# Fitting an antibody to holo-[acyl-carrier-protein] synthase

How can an antibody cover exposed hydrocarbon while satisfying the charges and amides beside it? This site on holo-[acyl-carrier-protein] synthase from Clostridium perfringens poses that problem, mixing isoleucine, leucine and methionine with polar residues across helices and loops. All structures and outcomes here come from computation, not from measurement.

Target sequence: MIIGIGVDIIEIERVRQAIQNNKNFLSKLFTEREIDYFISRNMNSEVIAGNFAAKEAVSKALGTGIRGFSFKDIEILRNELGKPEVILHNGANLIGNKLVENNNSLRVHLSISHNNSSAIAYSVLEGEYYGNM

Starting antibody Fv: VH: QVQLVQSGAEVKKPGASVKVSCKASGYTFLDYIINWMRQAPGQGLEWMGWIIPASRFTTYADKFQGRVTFTLDTSISTAYMELSRLRSDDTAVYYCARANPKTTALDYWGQGTLVTVSS VL: DVVMTQSPLSLPVTLGQPASISCRSSQSLLRPGLPQKLHWYLQKPGQSPQLLIYLVSNRASGVPDRFSGSGSGTDFTLKISRVEAEDVGVYYCMQGPGILHTFGQGTKLEIK

The predicted pose of the binder on its target:
Amino acid sequence: MIIGIGVDIIEIERVRQAIQNNKNFLSKLFTEREIDYFISRNMNSEVIAGNFAAKEAVSKALGTGIRGFSFKDIEILRNELGKPEVILHNGANLIGNKLVENNNSLRVHLSISHNNSSAIAYSVLEGEYYGNM
Amino acid sequence: QVQLVQSGAEVKKPGASVKVSCKASGYTFLDYIINWMRQAPGQGLEWMGWIIPASRFTTYADKFQGRVTFTLDTSISTAYMELSRLRSDDTAVYYCARANPKTTALDYWGQGTLVTVSS
Amino acid sequence: DVVMTQSPLSLPVTLGQPASISCRSSQSLLRPGLPQKLHWYLQKPGQSPQLLIYLVSNRASGVPDRFSGSGSGTDFTLKISRVEAEDVGVYYCMQGPGILHTFGQGTKLEIK
Repeated sequence: MIIGIGVDIIEIERVRQAIQNNKNFLSKLFTEREIDYFISRNMNSEVIAGNFAAKEAVSKALGTGIRGFSFKDIEILRNELGKPEVILHNGANLIGNKLVENNNSLRVHLSISHNNSSAIAYSVLEGEYYGNM
Repeated sequence: QVQLVQSGAEVKKPGASVKVSCKASGYTFLDYIINWMRQAPGQGLEWMGWIIPASRFTTYADKFQGRVTFTLDTSISTAYMELSRLRSDDTAVYYCARANPKTTALDYWGQGTLVTVSS
Repeated sequence: DVVMTQSPLSLPVTLGQPASISCRSSQSLLRPGLPQKLHWYLQKPGQSPQLLIYLVSNRASGVPDRFSGSGSGTDFTLKISRVEAEDVGVYYCMQGPGILHTFGQGTKLEIK
């Protein structure tokens, strides 16, 4: 059962400028694991912008935006195949659990794309009750 | 075959600037991070910062913020470190080294450049 | 900032005997699901530093297997099972999580 959807688009250049103009941008918004991933991708602004858009998209799918938790509480990593995966922490995890009733699990789907100028992320939240019984 | 070759020793007066070059060969320059370190005589290694050639992302250790600038010339696979407003305690051997982006370990180092600051 | 503290700072060792160098971080280097970014370097007399161990326990190419690294969290150790004359120099640990890096003070290994 789909519980929420969210989409976000951001200009890559605005993210690049935010990184250059504020040395705390990365450390305030991203976990150490996310920063390790960015370094492994040569701090590519498209990758960073994609993760920023992804956090926004997930927060919109939760129905709250960034309220009651921080940007770090929505962690965007990659699996072995390079697919984006979402890990919710702290307040974001609590809000996600409230959206899913007893005996259901929350599944967060995420897709990230970009062109030369913009990154877009799309998230779907799903309650996994009927599929696993 | 991986080499990082640095420019030669320099003697500077207090208040001047120095620019050290680091020419890379034997690998794809854009694939690795360039770090800068220094070592004062008889002292340990001190990390100054890094630059990522592929994105030009640059960061400096707080101690050097405002005095150091890292630049690149990718057409000749060369990194530069410029340190301004030199003091006598900036006398050191300056090293460049490359890092694998996935590990951040410094696997190849330049030969070092002695910078002497004296009046 | 993360402070890296090495001990001992001076290590006289008898040739053929084991040696052990400690490196302590002021903050945990644990990263759930990721290798800890703790690296070891050797600077032999008159030379540039060279990588010995990366990511706590991986030997760099060409490093003899008498060198080993271990540890987790805040406490890390470099061990040499049998010290040889060529092992003389200054050993440094370095932490690399995030965008800022820090070296330890160095441990000078000498043959007695």

HC and LC mark the antibody's heavy and light chains, each numbered sequentially rather than by an antibody scheme. Residues without a chain label belong to the target.

Initially, HC W50 rests against I39, and HC F57 against I19, L26 and M43. Salt bridges join HC D62 to K23 and LC K37 to D36. Each variant is made from, and compared with, the best design so far, called the incumbent.

## HC D31E + LC I99R

HC D31 in CDR-H1 grazes N42, while LC I99 in CDR-L3 brushes I35 and I39. What do a longer acid and a new positive charge do?

Prediction: Computed binding hardly moves, and the starting design stays. The glutamate still only grazes N42, while the arginine hydrogen-bonds to the K23 backbone, perhaps repaying no more than the cost of shedding its water.

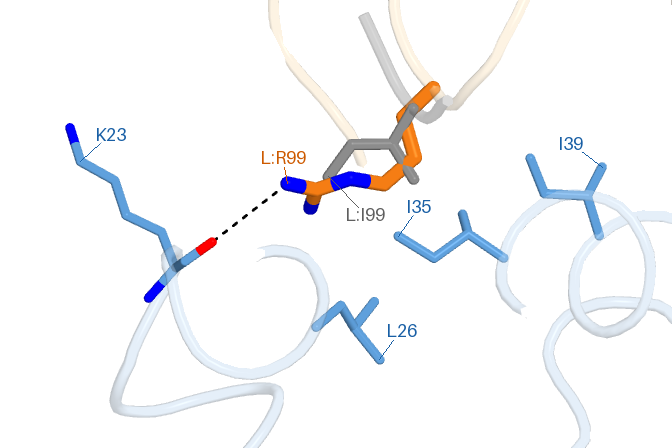
LC I99R, with the old side chain gray, the new one orange, and target residues K23, L26, I35 and I39 blue. Here and below, any dashes link polar atoms that lie close in one sampled model; only those that persist from model to model count as bonds in the text.

## HC S55F + HC P101Q

HC S55 in CDR-H2 hydrogen-bonds to the N42 backbone, and HC P101 in CDR-H3 lies against S40. How do two larger side chains fare?

Prediction: The variant is expected to bind about as well and is set aside. Phenylalanine trades the hydrogen bond for packing against N42 and N44, while glutamine meets I39 and hydrogen-bonds to N42. Elsewhere, LC L34 gains E32 and HC F57 loses L26. These exchanges may cancel.

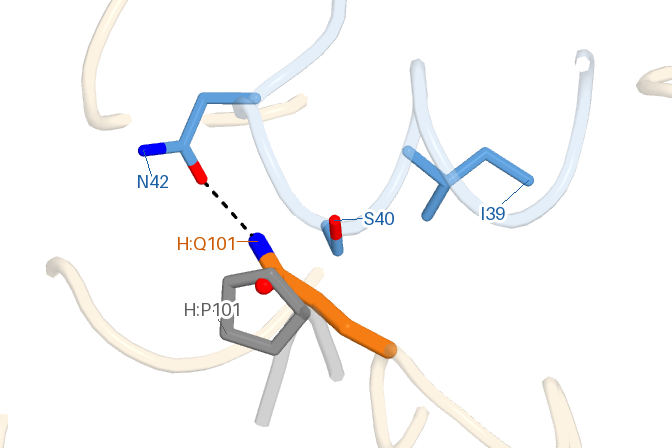
HC P101Q beside target residues I39, S40 and N42.

## HC I52V

HC I52 in CDR-H2 sits against the loop residues N42 and M43. Does removing one carbon matter?

Prediction: This variant is predicted to bind more tightly and becomes the incumbent. Valine touches the same two residues, so the contacts do not explain the gain. Its smaller branched side chain may fit the loop more comfortably.

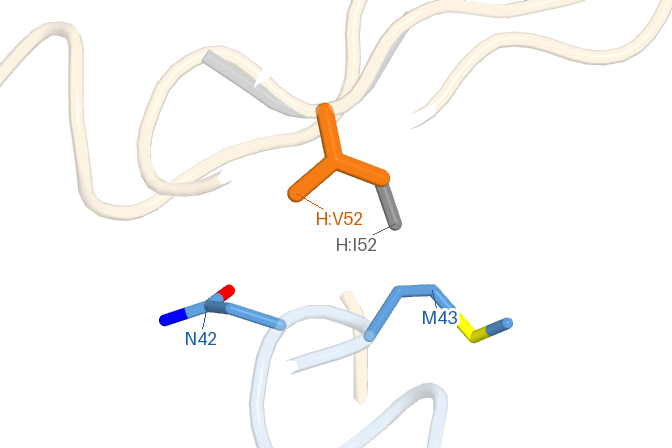
HC I52V beside target residues N42 and M43.

## HC A54D + LC I99L

HC A54 in CDR-H2 contacts N42, and in this incumbent LC I99 leans on L26. What follows from adding an acid and moving a hydrocarbon branch?

Prediction: Computed binding stays level, so neither mutation is kept. Aspartate only skims N42, while leucine reaches both L26 and I35. Their separate effects cannot be read from this pair.

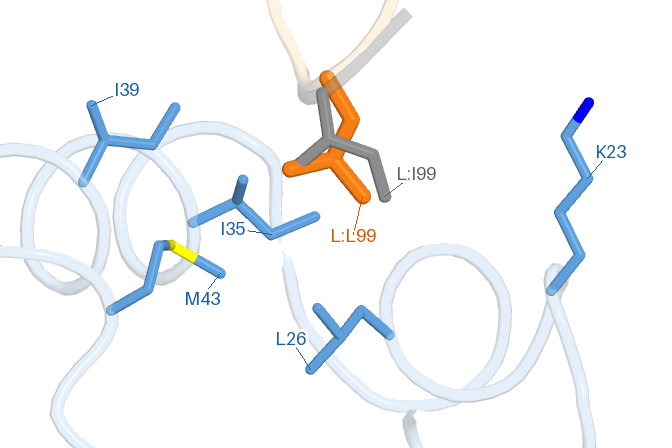
LC I99L among target residues K23, L26, I35, I39 and M43.

## LC I99L

With HC A54 left in place, what happens when leucine alone replaces LC I99 against L26?

Prediction: Again, expected binding is about the same, and the incumbent stands. Leucine adds I35 to its L26 contact, apparently for little benefit. Comparison with the previous variant suggests that HC A54D is also nearly neutral.

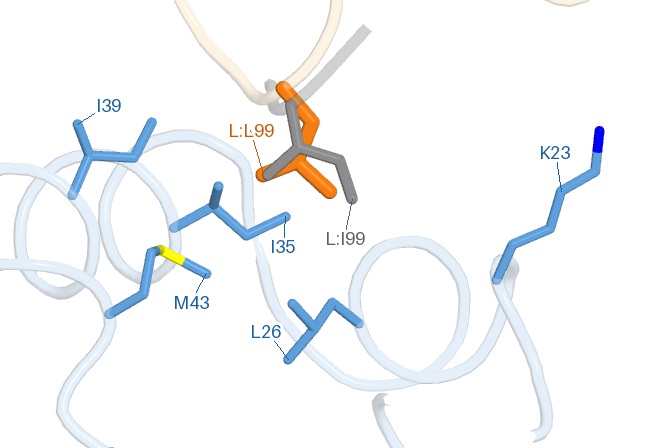
LC I99L with target residues K23, L26, I35, I39 and M43.

## HC V52N + HC F57I

HC V52 touches N42 and M43, while HC F57, also in CDR-H2, spans I19, L26 and M43. What if the first becomes polar and the second aliphatic?

Prediction: The variant is expected to be a far weaker binder and is dropped. It cannot be placed reliably on the target, so its contacts are unknown. Altering two neighbors of M43 may disrupt hydrophobic packing, but neither mutation can be singled out.

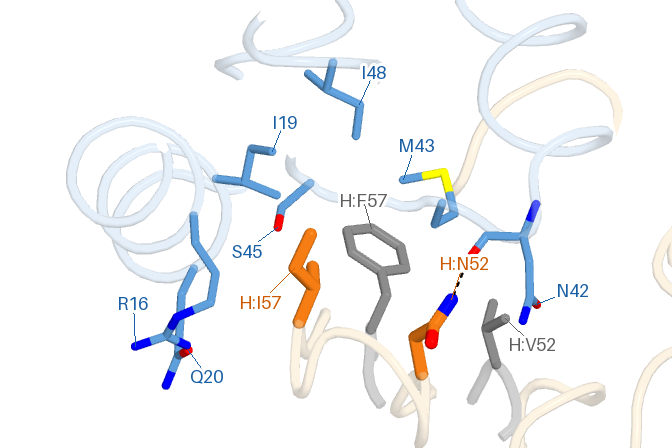
HC V52N + HC F57I with target residues including I19, Q20, N42 and M43.

## HC W50L + LC K37H

HC W50 in CDR-H2 covers I39, and LC K37 in CDR-L1 pairs with D36. How do leucine and histidine compare?

Prediction: Computed binding falls sharply, leaving the incumbent in place. Neither new residue holds a lasting target contact, and LC I99 shifts from L26 to I39. Leucine probably lacks the indole's reach, while histidine is shorter than lysine and mostly uncharged. Either loss, or both, could be responsible.

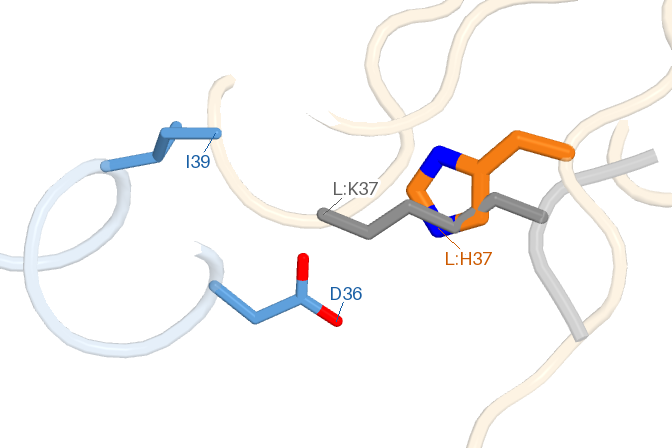
LC K37H beside target residues D36 and I39.

## LC I99H

LC I99 presents hydrocarbon to L26. What does a polar ring do there?

Prediction: The variant is predicted to bind more weakly and is not kept. Histidine still meets L26, and LC D1 gains a salt bridge to K23, but HC F57 loses L26. The ring may disturb the packing that both chains share there. Polarity alone is a doubtful explanation, since the arginine variant was tolerated.

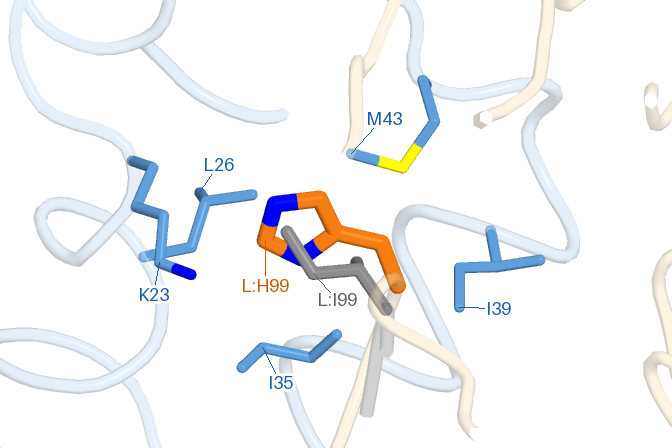
LC I99H among target residues K23, L26, I35, I39 and M43.

## HC V52Q

HC V52 lies against N42 and M43. How does a longer side chain ending in an amide perform?

Prediction: Computed binding is essentially unchanged, and valine stays. Glutamine contacts N42 and hydrogen-bonds to it but leaves M43. HC W50 moves from I39 to M43, and LC I99 loses L26. The new bond may offset the lost packing.

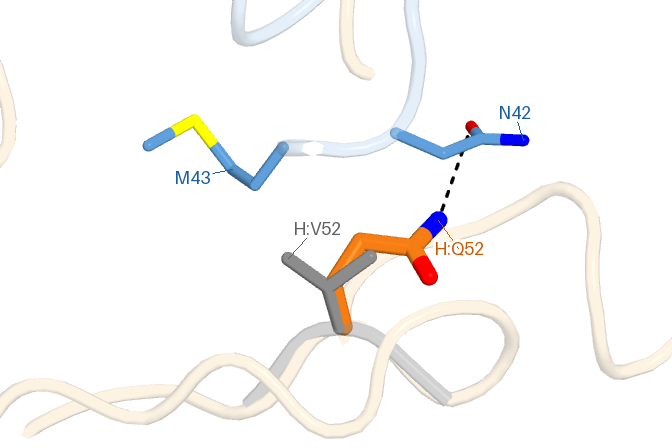
HC V52Q beside target residues N42 and M43.

## LC P97L + LC I99L

In CDR-L3, LC P97 lightly brushes E32 and LC I99 contacts L26. What comes of leucine at both positions?

Prediction: The pair is expected to make a stronger binder, and both mutations join the incumbent. LC L97 has no consistent target contact, but LC L99 now spans L26, I35 and I39. Because LC I99L alone was neutral, LC P97L appears to matter, alone or in partnership. Removing proline may let the loop settle onto the hydrophobic patch.

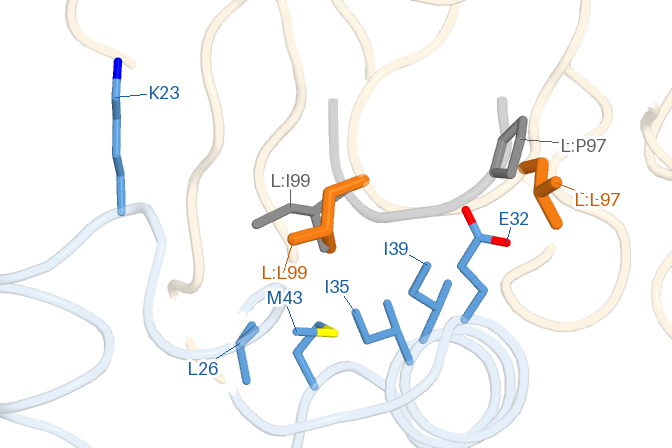
LC P97L + LC I99L with target residues K23, L26, E32, I35, I39 and M43.

## LC R31V

LC R31 in CDR-L1 lies along E32 and forms a salt bridge with it. What happens with a small, uncharged replacement?

Prediction: Computed binding goes up, and the mutation is carried forward. Valine nestles against E32 and R33, while HC P101 loses S40. An exposed salt bridge can be worth little, and removing a positive charge near R33 may relieve repulsion.

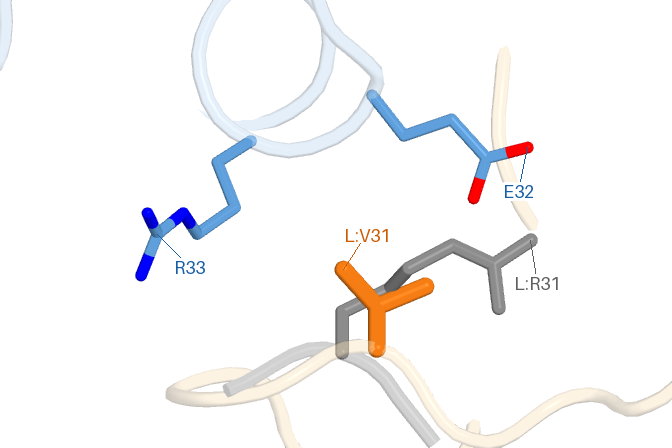
LC R31V beside target residues E32 and R33.

## HC F57I

HC F57 covers I19, L26 and M43. What does isoleucine do when HC V52 is retained?

Prediction: The variant is expected to bind comparably, so phenylalanine remains. Isoleucine keeps I19 and M43 and exchanges L26 for Q20. HC T58 gains hydrogen bonding to Q20 and HC S55 meets M43, possibly compensating for the ring. This points toward HC V52N, or the combination, as the cause of that pair's loss, although the light chain has since changed.

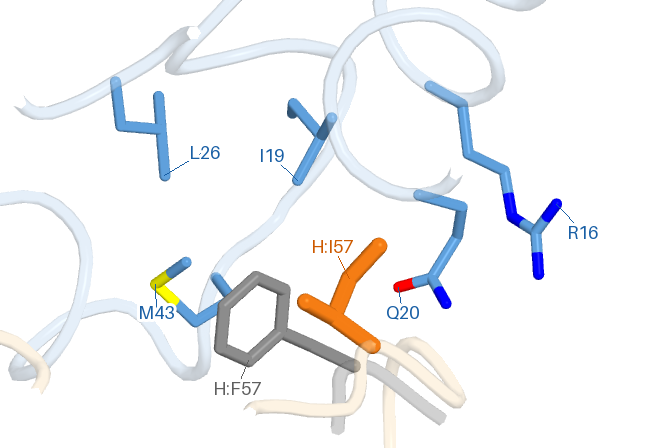
HC F57I among target residues R16, I19, Q20, L26 and M43.

## HC A54K

HC A54 sits against N42. Does a long, positive side chain alter the picture?

Prediction: Computed binding holds steady, and alanine is retained. Lysine also contacts N42 and finds no new partner. With either charge tolerated, this position probably leaves its side chain largely in water.

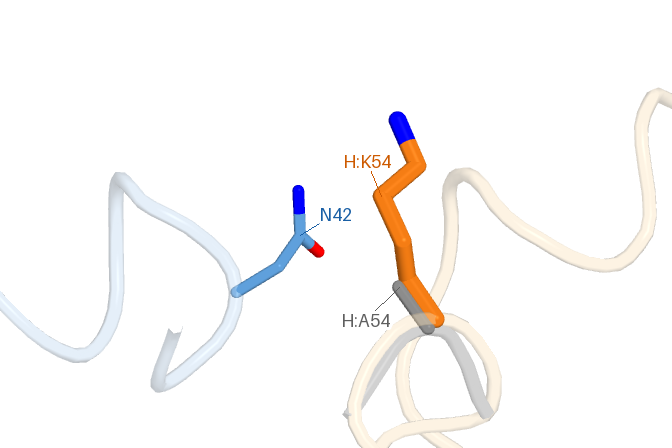
HC A54K beside target residue N42.

## HC S55R

HC S55 makes a hydrogen bond to the N42 backbone. How does arginine fare in its place?

Prediction: This variant is predicted to bind more weakly, so serine stays. Arginine reaches N44 and forms a salt bridge with E46, but the backbone bond disappears and HC A54 loses N42. The phenylalanine variant also gave up that bond without a net penalty, so the loss here may reflect the displaced alanine or the cost of confining a flexible, charged side chain.

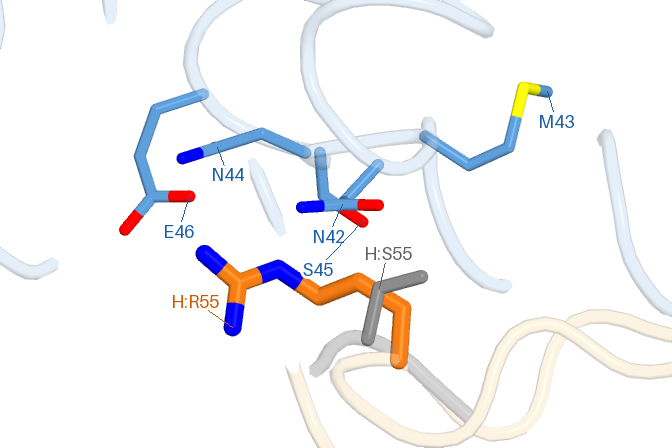
HC S55R with target residues N42, M43, N44, S45 and E46.

## The resulting design

The best variant overall carries HC I52V + LC R31V + LC P97L + LC I99L. It is predicted to bind far more tightly than the start, and its interface is modelled with confidence.

Final antibody Fv: VH: QVQLVQSGAEVKKPGASVKVSCKASGYTFLDYIINWMRQAPGQGLEWMGWIVPASRFTTYADKFQGRVTFTLDTSISTAYMELSRLRSDDTAVYYCARANPKTTALDYWGQGTLVTVSS VL: DVVMTQSPLSLPVTLGQPASISCRSSQSLLVPGLPQKLHWYLQKPGQSPQLLIYLVSNRASGVPDRFSGSGSGTDFTLKISRVEAEDVGVYYCMQGLGLLHTFGQGTKLEIK

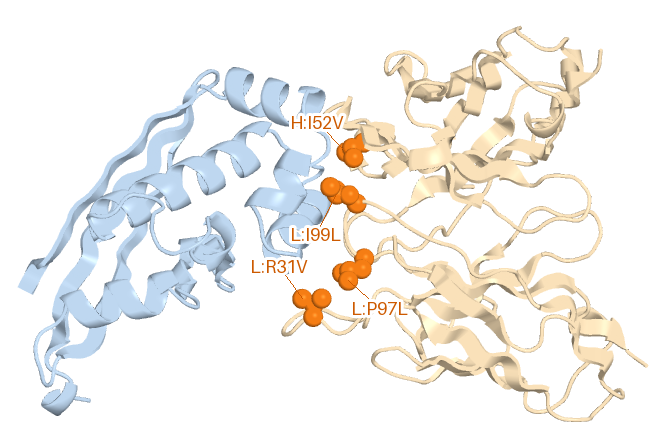
The final complex, with the target pale blue, the antibody pale orange, and side chains that differ from the start as orange spheres.

## What this target wants

The predictions favor hydrophobic cover over I19, L26, I35, I39 and M43. Tryptophan at HC 50, phenylalanine or isoleucine at HC 57, and leucine at LC 99, accompanied by leucine at LC 97, supply it. Along the N42 loop, they favor compact valine at HC 52, with glutamine comparable, and retain hydrogen-bonding serine at HC 55. HC 54 accepts either charge.

Among the charged residues, the favored design pairs LC K37 with D36 and HC D62 with K23. The LC P32 backbone hydrogen-bonds to R33, and LC L34 rests on R33 and D36, though none of these four positions is tested alone. Beside E32 and R33, valine is preferred to arginine at LC 31.

The predictions argue against histidine at LC 99, arginine at HC 55, and especially HC V52N + HC F57I and HC W50L + LC K37H. At this site, they tend to reward well-fitted packing over an extra salt bridge.